# Side-chain swaps in a nanobody against a DUF2478 protein

The target is a DUF2478 domain-containing protein from a Rhodospirillaceae bacterium.

Target sequence: MTDSTAMNENTPAWHAWMRPDQRTGYAVAAVASNGSGTTGLVLTEVARRLQAEGHRLAGVVQIEQDRDPDALCDMVLTVLPDGPRIDITQILGRHAQSCRLDQQALEDAVGFVDRSLDDRSQLLVINKFGKRESEGGGFRQTIARAVELDVPVLLGIGTEERHALEDYIGEDLVILPDDAGTILAWCHSCLEKH

Starting nanobody, numbered sequentially along the chain: QVQLQESGGGLVQAGGSLRLSCAASGRTFSIYAMGWFRQAPGKEREFVAAILLASGRTYDADSVKGRFAISRDNAKNTVYLQMNSLKPEDTAVYYCAASEKDYFSRNVERYDYWGQGTQVTVSS

Modelled complex:
Amino acid sequence: MTDSTAMNENTPAWHAWMRPDQRTGYAVAAVASNGSGTTGLVLTEVARRLQAEGHRLAGVVQIEQDRDPDALCDMVLTVLPDGPRIDITQILGRHAQSCRLDQQALEDAVGFVDRSLDDRSQLLVINKFGKRESEGGGFRQTIARAVELDVPVLLGIGTEERHALEDYIGEDLVILPDDAGTILAWCHSCLEKH
Amino acid sequence: QVQLQESGGGLVQAGGSLRLSCAASGRTFSIYAMGWFRQAPGKEREFVAAILLASGRTYDADSVKGRFAISRDNAKNTVYLQMNSLKPEDTAVYYCAASEKDYFSRNVERYDYWGQGTQVTVSS
Repeated sequence: MTDSTAMNENTPAWHAWMRPDQRTGYAVAAVASNGSGTTGLVLTEVARRLQAEGHRLAGVVQIEQDRDPDALCDMVLTVLPDGPRIDITQILGRHAQSCRLDQQALEDAVGFVDRSLDDRSQLLVINKFGKRESEGGGFRQTIARAVELDVPVLLGIGTEERHALEDYIGEDLVILPDDAGTILAWCHSCLEKH
Repeated sequence: QVQLQESGGGLVQAGGSLRLSCAASGRTFSIYAMGWFRQAPGKEREFVAAILLASGRTYDADSVKGRFAISRDNAKNTVYLQMNSLKPEDTAVYYCAASEKDYFSRNVERYDYWGQGTQVTVSS
């Protein structure tokens, strides 16, 4: 509690700017999927724009490249800001006819993000809060750490995981449309706050 | 076209060490990643370790983490697998592999070039 002053009805306004009451509320936004699968690409474009503006990002985005239209499970993440691209699928079977999330590969990506995320990071971008995160794994602890560091968090979210994310973050979660302009405006508002 | 040549395999007692080498030749400037896979009799070929040639970043399978280390030479066309604290379970044919993909993968299907393999046998 060294940087916290007791908050009550009589606390001067200058304490509010040092410890804003909304830091958990404005710290996390989720981009709601419309079911078309475009949210990951929109987040990739947002991250590209913010990095071109000179902002220091952490996290993962999906690659923009359509590698193989016949592939059933071709998910490659780019680790921000300068990290590697990592295939997080596990191809199963002799003829590559089925696949699953590669948990080891996902944990590799989590490890790279965790090493780069610190209090100088300006935004954490996670391409998707998905089934692994709803079950307590994946990037879940990374998100919690970003909130603790007062680093804003921008997530993609699927239709099936929205209530789990709402339960995890609470009423301070901001829901954004799948629209790059609106998402960028939210990001810039976070980057400009004191 | 890229050719890969492994060396350094052999027989070693449990607890011992070996160092595998893989030299790449041909059109090597196109290679993004090099790594090692292994295949024990009757089992599927499995990922062991990889290194991204430009950045030097490394990846290890959980089964070998802390015991094996992948590295590369300054020319970035030879990679090494230092294998320490060897166990009988590490007995396999070890294959060098290279990928031109612009991403890292643990999937055998994502590697474009393969060596002929080198036998590693760990005795009790």

Every structure here is computed, and every effect comes from scoring a predicted interface rather than from a measurement.

## Design 1: Tyr32Arg, Tyr59Phe and Glu109Asn

Q: In the nanobody, CDR1's Tyr32 grazes target Pro84 and Arg85, CDR2's Tyr59 rests on target Asp108 and Phe112, and CDR3's Glu109 leans on target Ile91. What do these swaps do to binding?

A: Predicted binding becomes stronger, making this the baseline. Arg32 has no lasting contact, Phe59 keeps the same partners, and Asn109 brushes target Ile91 and Gly93. Other contacts shift, including a new salt bridge from nanobody Arg57 to target Asp82. Added positive charge may suit this acidic surface, but no single swap can be credited.

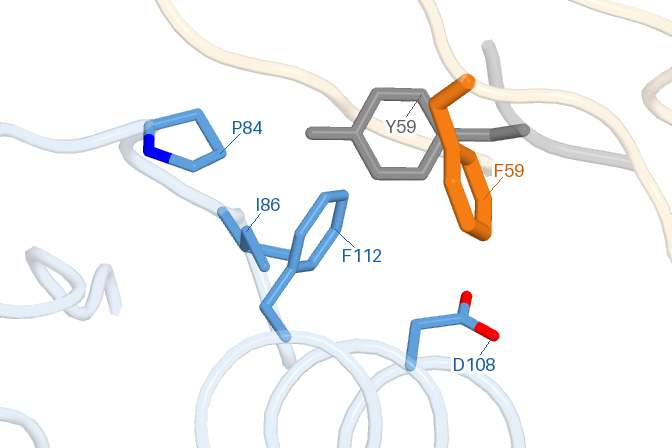
Tyr59Phe near target Pro84, Ile86, Asp108 and Phe112, with the old side chain gray, the new one orange and target residues blue. The close-ups each come from a single predicted structure, whose polar contacts are dashed; the description keeps to bonds found in a majority of the models.

## Design 2: Leu52Phe, Phe59Gly and Phe104Gly

Q: CDR2's Leu52 skims target Pro84, and Phe59 sits against target Asp108 and Phe112. CDR3's Phe104 covers target Pro84 and forms backbone-to-backbone hydrogen bonds with Arg85 and Asp87. Is this set an upgrade?

A: No, it's a large predicted downgrade, with no reliable bound pose. The glycines remove aromatic packing and may loosen the backbone, though the swaps' effects can't be separated.

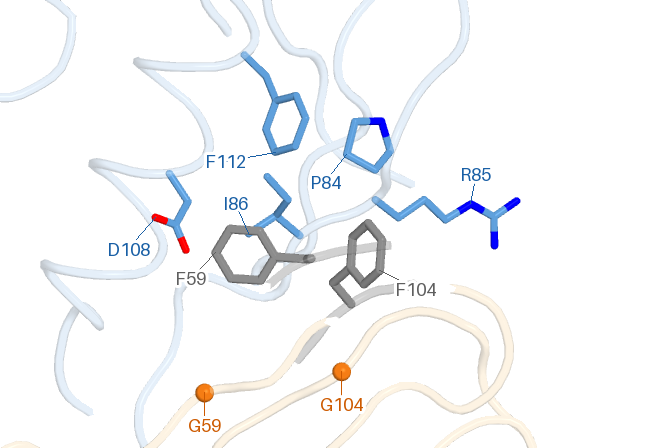
Phe104Gly and Phe59Gly with target Pro84, Arg85, Ile86, Asp108 and Phe112.

## Design 3: Arg110Asp

Q: CDR3's Arg110 forms salt bridges with target Asp74 and Asp87, hydrogen-bonds to Thr89 and lies against Ile91. I need a binder at least as good as the baseline. Does Arg110Asp clear that bar?

A: No, it's predicted to fall far short, and its placement becomes uncertain. A negative charge among the target's aspartates probably turns attraction into repulsion.

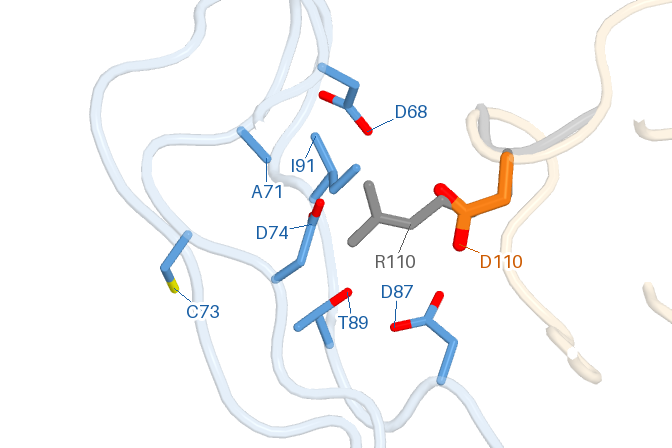
Arg110Asp laid onto the baseline pose, near target Asp74, Asp87, Thr89 and Ile91.

## Design 4: Lys101Phe, Asp102Thr and Arg106Gln

Q: In CDR3, Lys101 grazes target Asp66, and Asp102 holds target Arg85 by a salt bridge and a backbone hydrogen bond. Arg106 lies along target Gln104 and Ala105 and pairs with Asp108. How would you describe these swaps' impact?

A: Strongly negative, the prediction says, and no convincing complex emerges. Each swap removes a charge facing an opposite one, a plausible cause, though their individual shares are unknown.

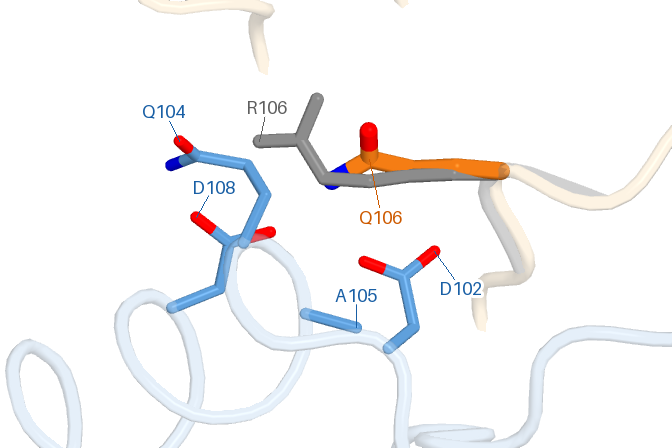
Arg106Gln laid onto the baseline pose, beside target Asp102, Gln104, Ala105 and Asp108.

## Design 5: Phe59Tyr

Q: Nanobody Phe59 rests on Asp108 and Phe112 of a target helix. What consequence does restoring tyrosine have?

A: Modelled binding becomes stronger, and this is the new baseline. Tyr59 packs against target Ile86 and Asp108 and hydrogen-bonds to the latter, so its hydroxyl probably helps. Meanwhile, nanobody Arg106 trades target Asp108 for target Asp102, and Arg110 loses its bridge to target Asp74. The result suggests that Design 1's gain came from Arg32, Asn109 or both.

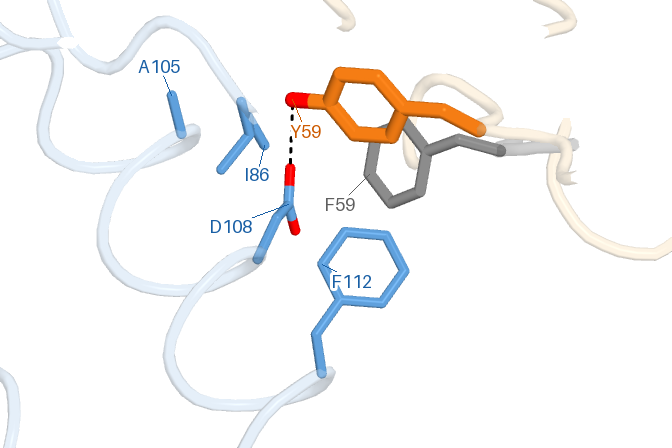
Phe59Tyr with target Ile86, Ala105, Asp108 and Phe112.

## Design 6: Arg57Tyr

Q: CDR2's Arg57 bridges to target Asp82, hydrogen-bonds to the Gly83 backbone and lies on Pro84. Is tyrosine an upgrade?

A: No, it's a sideways move in predicted binding, so the baseline stays. Tyr57 covers target Gly83 and Pro84, while nanobody Leu52 settles against Pro84 and Arg110 regains target Asp74. These contacts may offset the lost polar bonds.

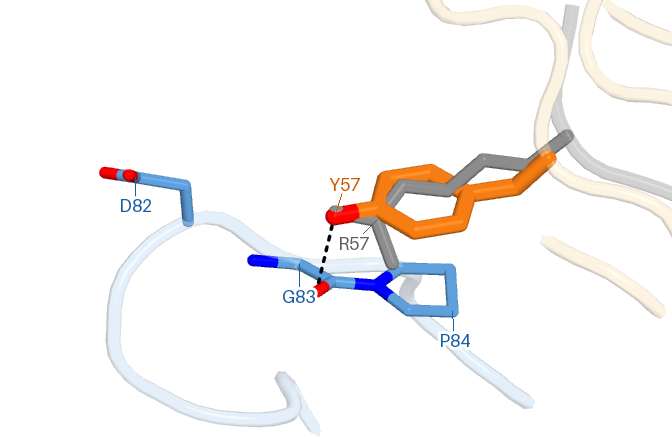
Arg57Tyr beside target Asp82, Gly83 and Pro84.

## Design 7: Asp102Asn

Q: The nanobody's Asp102 forms a salt bridge with target Arg85. Does the asparagine variant at least equal the baseline?

A: Yes, it roughly matches it in the prediction, without replacing it. Asn102 loses the bridge and makes a backbone hydrogen bond with target Asp66. This charge pair appears dispensable, at least with a similarly sized substitute.

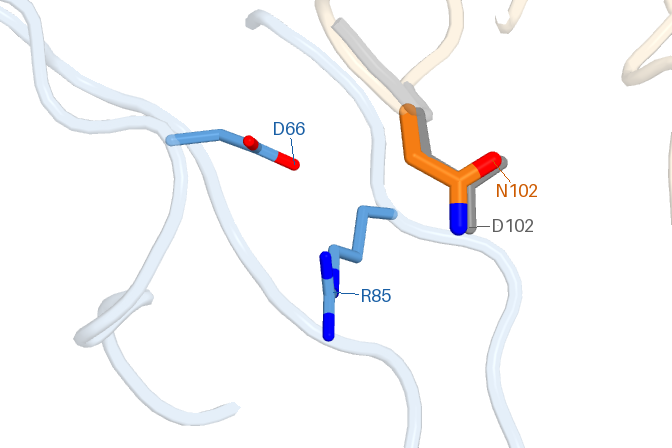
Asp102Asn with target Asp66 and Arg85.

## Design 8: Arg106Ser

Q: Nanobody Arg106 pairs with target Asp102 and stretches along Gln104 and Ala105. What is the expected impact of serine?

A: Negative, most likely. Ser106 hydrogen-bonds to target Asp102, but that seems a poor exchange for the salt bridge and the packing against the helix.

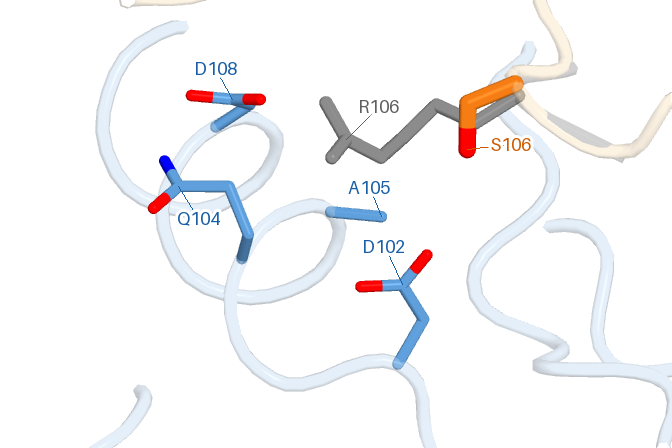
Arg106Ser near target Asp102, Gln104, Ala105 and Asp108.

## Design 9: Asp102Glu, Asn107Tyr and Asn109Tyr

Q: In CDR3, Asp102 pairs with target Arg85, and Asn107 hydrogen-bonds to target Asp87 and the Thr89 backbone. Both Asn107 and Asn109 touch target Ile91. What happens to binding?

A: It is predicted to become much weaker. Glu102 has only a backbone hydrogen bond with target Arg85. Tyr107 reaches target Thr89, Gln90 and Asp102, while Tyr109 hydrogen-bonds to the target backbone at Thr89 and Ile91. These gains don't explain the drop. Losing Asn107's bond to target Asp87 might, but that swap isn't isolated.

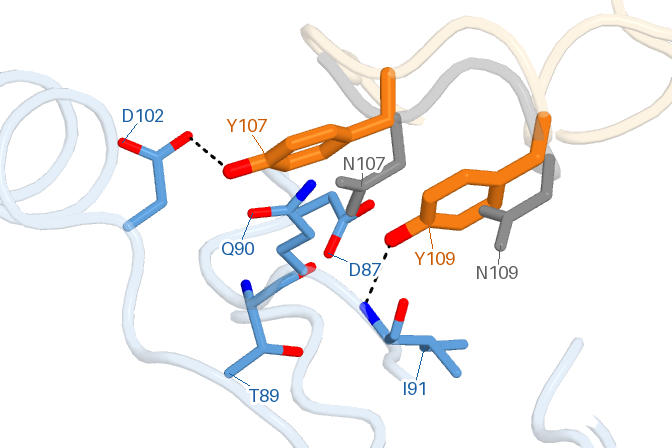
Asn107Tyr and Asn109Tyr with target Asp87, Thr89, Gln90, Ile91 and Asp102.

## Design 10: Arg57Ser, Asp102Glu and Arg106Ser

Q: Nanobody Arg57 contacts target Asp82 through Pro84, nanobody Asp102 pairs with target Arg85, and nanobody Arg106 meets target Asp102, Gln104 and Ala105. Is this combination an upgrade?

A: No, the model sees a steep downgrade. Ser57 loses steady contact, Glu102 has just a backbone bond with target Arg85, and Ser106 hydrogen-bonds to target Asp102. Arg106Ser alone costs less, so one or both of the other swaps probably add to the loss.

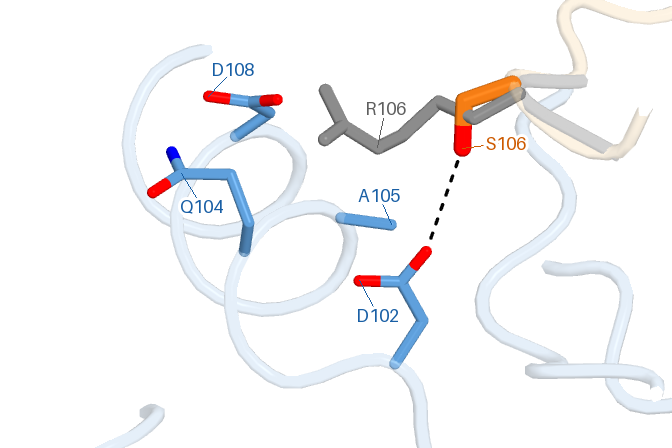
Arg106Ser, one of this design's swaps, with target Asp102, Gln104, Ala105 and Asp108.

## Design 11: Arg106Met

Q: Nanobody Arg106 combines a salt bridge to target Asp102 with packing along Gln104 and Ala105. Does methionine meet the baseline's standard?

A: No, its computed binding falls short. Met106 preserves the packing but cannot form the bridge, and nanobody Arg57 also loses its pairing with target Asp82. Together with the serine result, this suggests that position 106 benefits from positive charge.

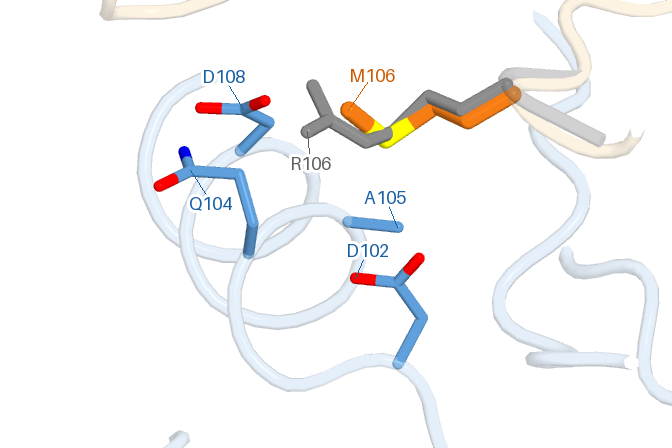
Arg106Met beside target Asp102, Gln104, Ala105 and Asp108.

## Design 12: Tyr103Lys

Q: CDR3's Tyr103 lies across Val76, Arg85 and Asp87 on the target's strands. How would you describe lysine's impact?

A: Very negative, going by the prediction, which yields no trustworthy pose. Lysine probably cannot cover this patch as a flat ring does, and it may bring like charge close to target Arg85.

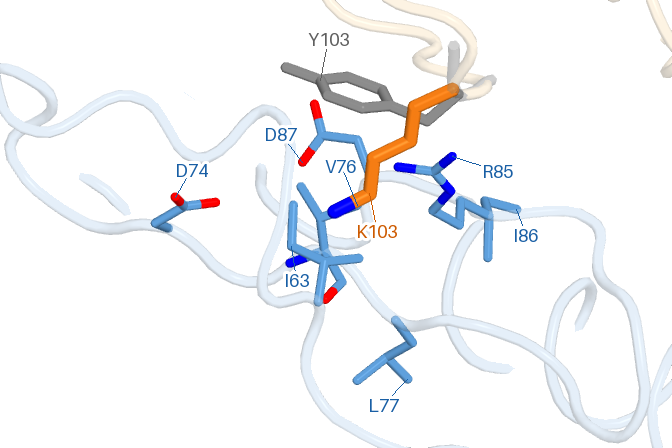
Tyr103Lys laid onto the baseline pose, with target Asp74, Val76, Arg85 and Asp87.

## Design 13: Ser105Pro

Q: CDR3's Ser105 nestles against target Asp87 and hydrogen-bonds to it. What does proline do to binding?

A: Predicted binding becomes far weaker, and the nanobody can't be placed reliably. Proline has no hydrogen-bond donor, and its rigid ring may distort the neighboring backbone pairing at nanobody Phe104.

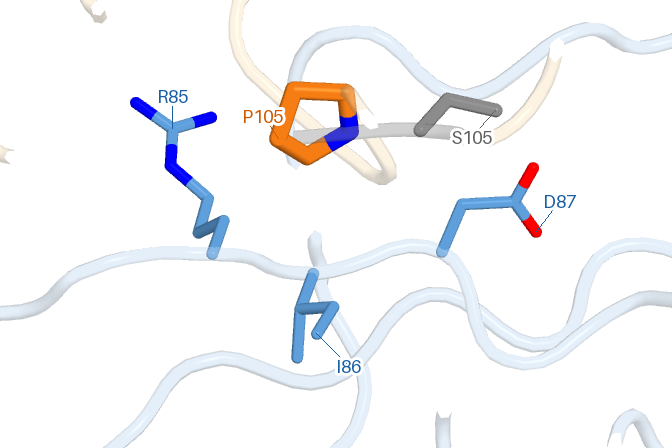
Ser105Pro laid onto the baseline pose, beside target Arg85, Ile86 and Asp87.

## Design 14: Phe29Ser

Q: CDR1's Phe29 makes no sustained contact with the target. Is serine an upgrade?

A: Yes, it's a predicted upgrade and becomes the baseline. Ser29 also stays clear of the target, so contacts don't explain the gain. An indirect effect on loop shape is possible.

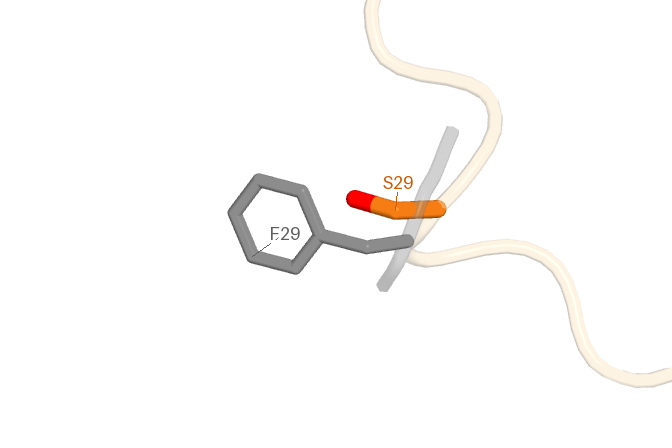
Phe29Ser, with no target residue close enough to be drawn.

## Design 15: Arg57Lys

Q: Nanobody Arg57 now hydrogen-bonds to the backbone of target Gly83 and rests on Pro84. Is lysine at least as good?

A: Yes, it's expected to bind about equally, and the baseline keeps arginine. Lys57 lies against target Gly83 and Pro84 without the hydrogen bond. As with tyrosine, covering this spot seems sufficient.

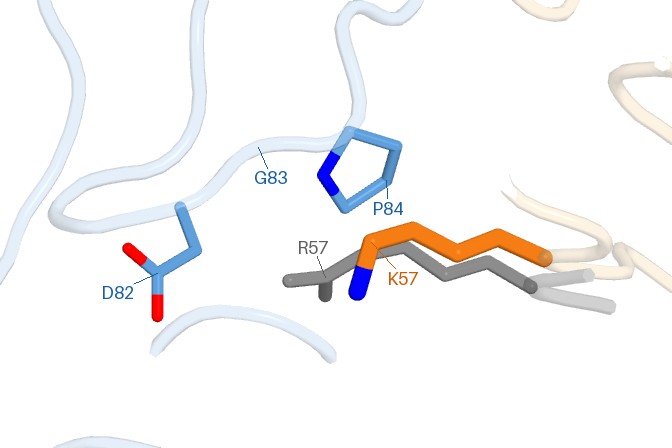
Arg57Lys near target Asp82, Gly83 and Pro84.

## Design 16: Arg110Tyr

Q: Nanobody Arg110 presses against target Asp87, forms a salt bridge with it and hydrogen-bonds to Thr89. What impact does tyrosine have?

A: Negative, according to the model. Tyr110 finds no steady partner. The loss is smaller than with aspartate, consistent with an acidic site where removing positive charge hurts and reversing it hurts more.

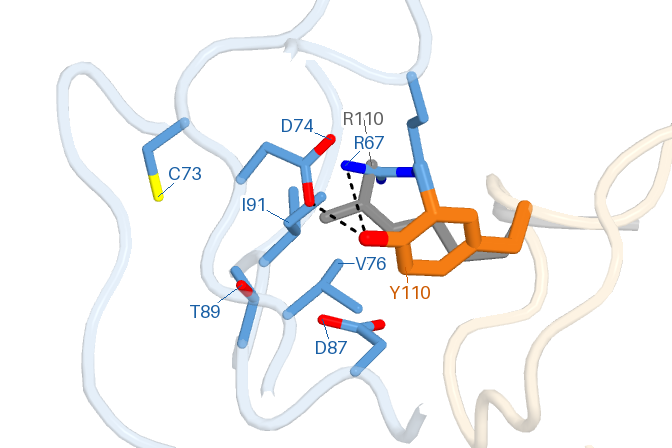
Arg110Tyr with target Asp74, Asp87, Thr89 and Ile91.

## What this target wants from a binder

The best overall is Design 14, carrying Phe29Ser, Tyr32Arg and Glu109Asn, with Tyr59 restored. It is predicted to bind far better than the starting nanobody, with a confidently modelled interface.

Final sequence: QVQLQESGGGLVQAGGSLRLSCAASGRTSSIRAMGWFRQAPGKEREFVAAILLASGRTYDADSVKGRFAISRDNAKNTVYLQMNSLKPEDTAVYYCAASEKDYFSRNVNRYDYWGQGTQVTVSS

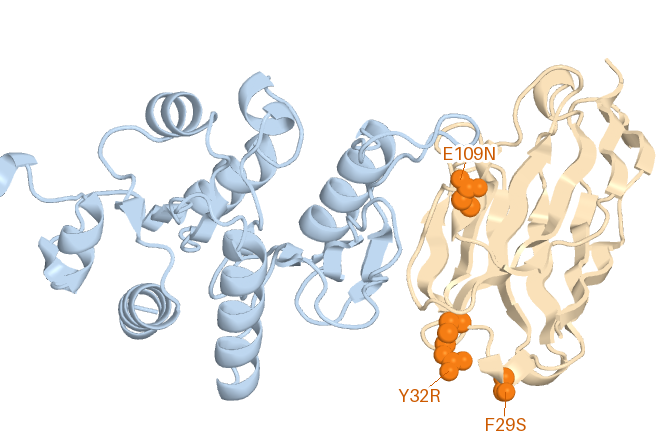
The final complex, with the target pale blue, the nanobody pale orange and side chains that differ from the start as orange spheres.

The predictions favor a CDR3 that grips the target strand from Arg85 to Asp87. Nanobody Tyr103 lays a ring across it, while Phe104 pairs with its backbone and packs against target Pro84, Ile86 and Phe112. Target Asp87 is the hub, accepting hydrogen bonds from the nanobody's small polar Ser105 and Asn107 and a salt bridge from Arg110.

They also favor arginine at nanobody position 106, facing target Asp102 and Asp108, and tyrosine at 59, offering both a ring and a hydroxyl. Nanobody position 57 tolerates arginine, lysine or tyrosine, and 102 accepts aspartate or asparagine. Ser29 and the Arg32 and Asn109 combination are worth keeping, though their roles are unclear.

The predictions argue against replacing either Arg106 or Arg110 with an uncharged residue, and especially against aspartate at 110, lysine at 103 or proline at 105. Glycines at 59 and 104, glutamate at 102 and tyrosines at 107 and 109 also call for caution, though they fare poorly only as parts of combinations and are never tested alone.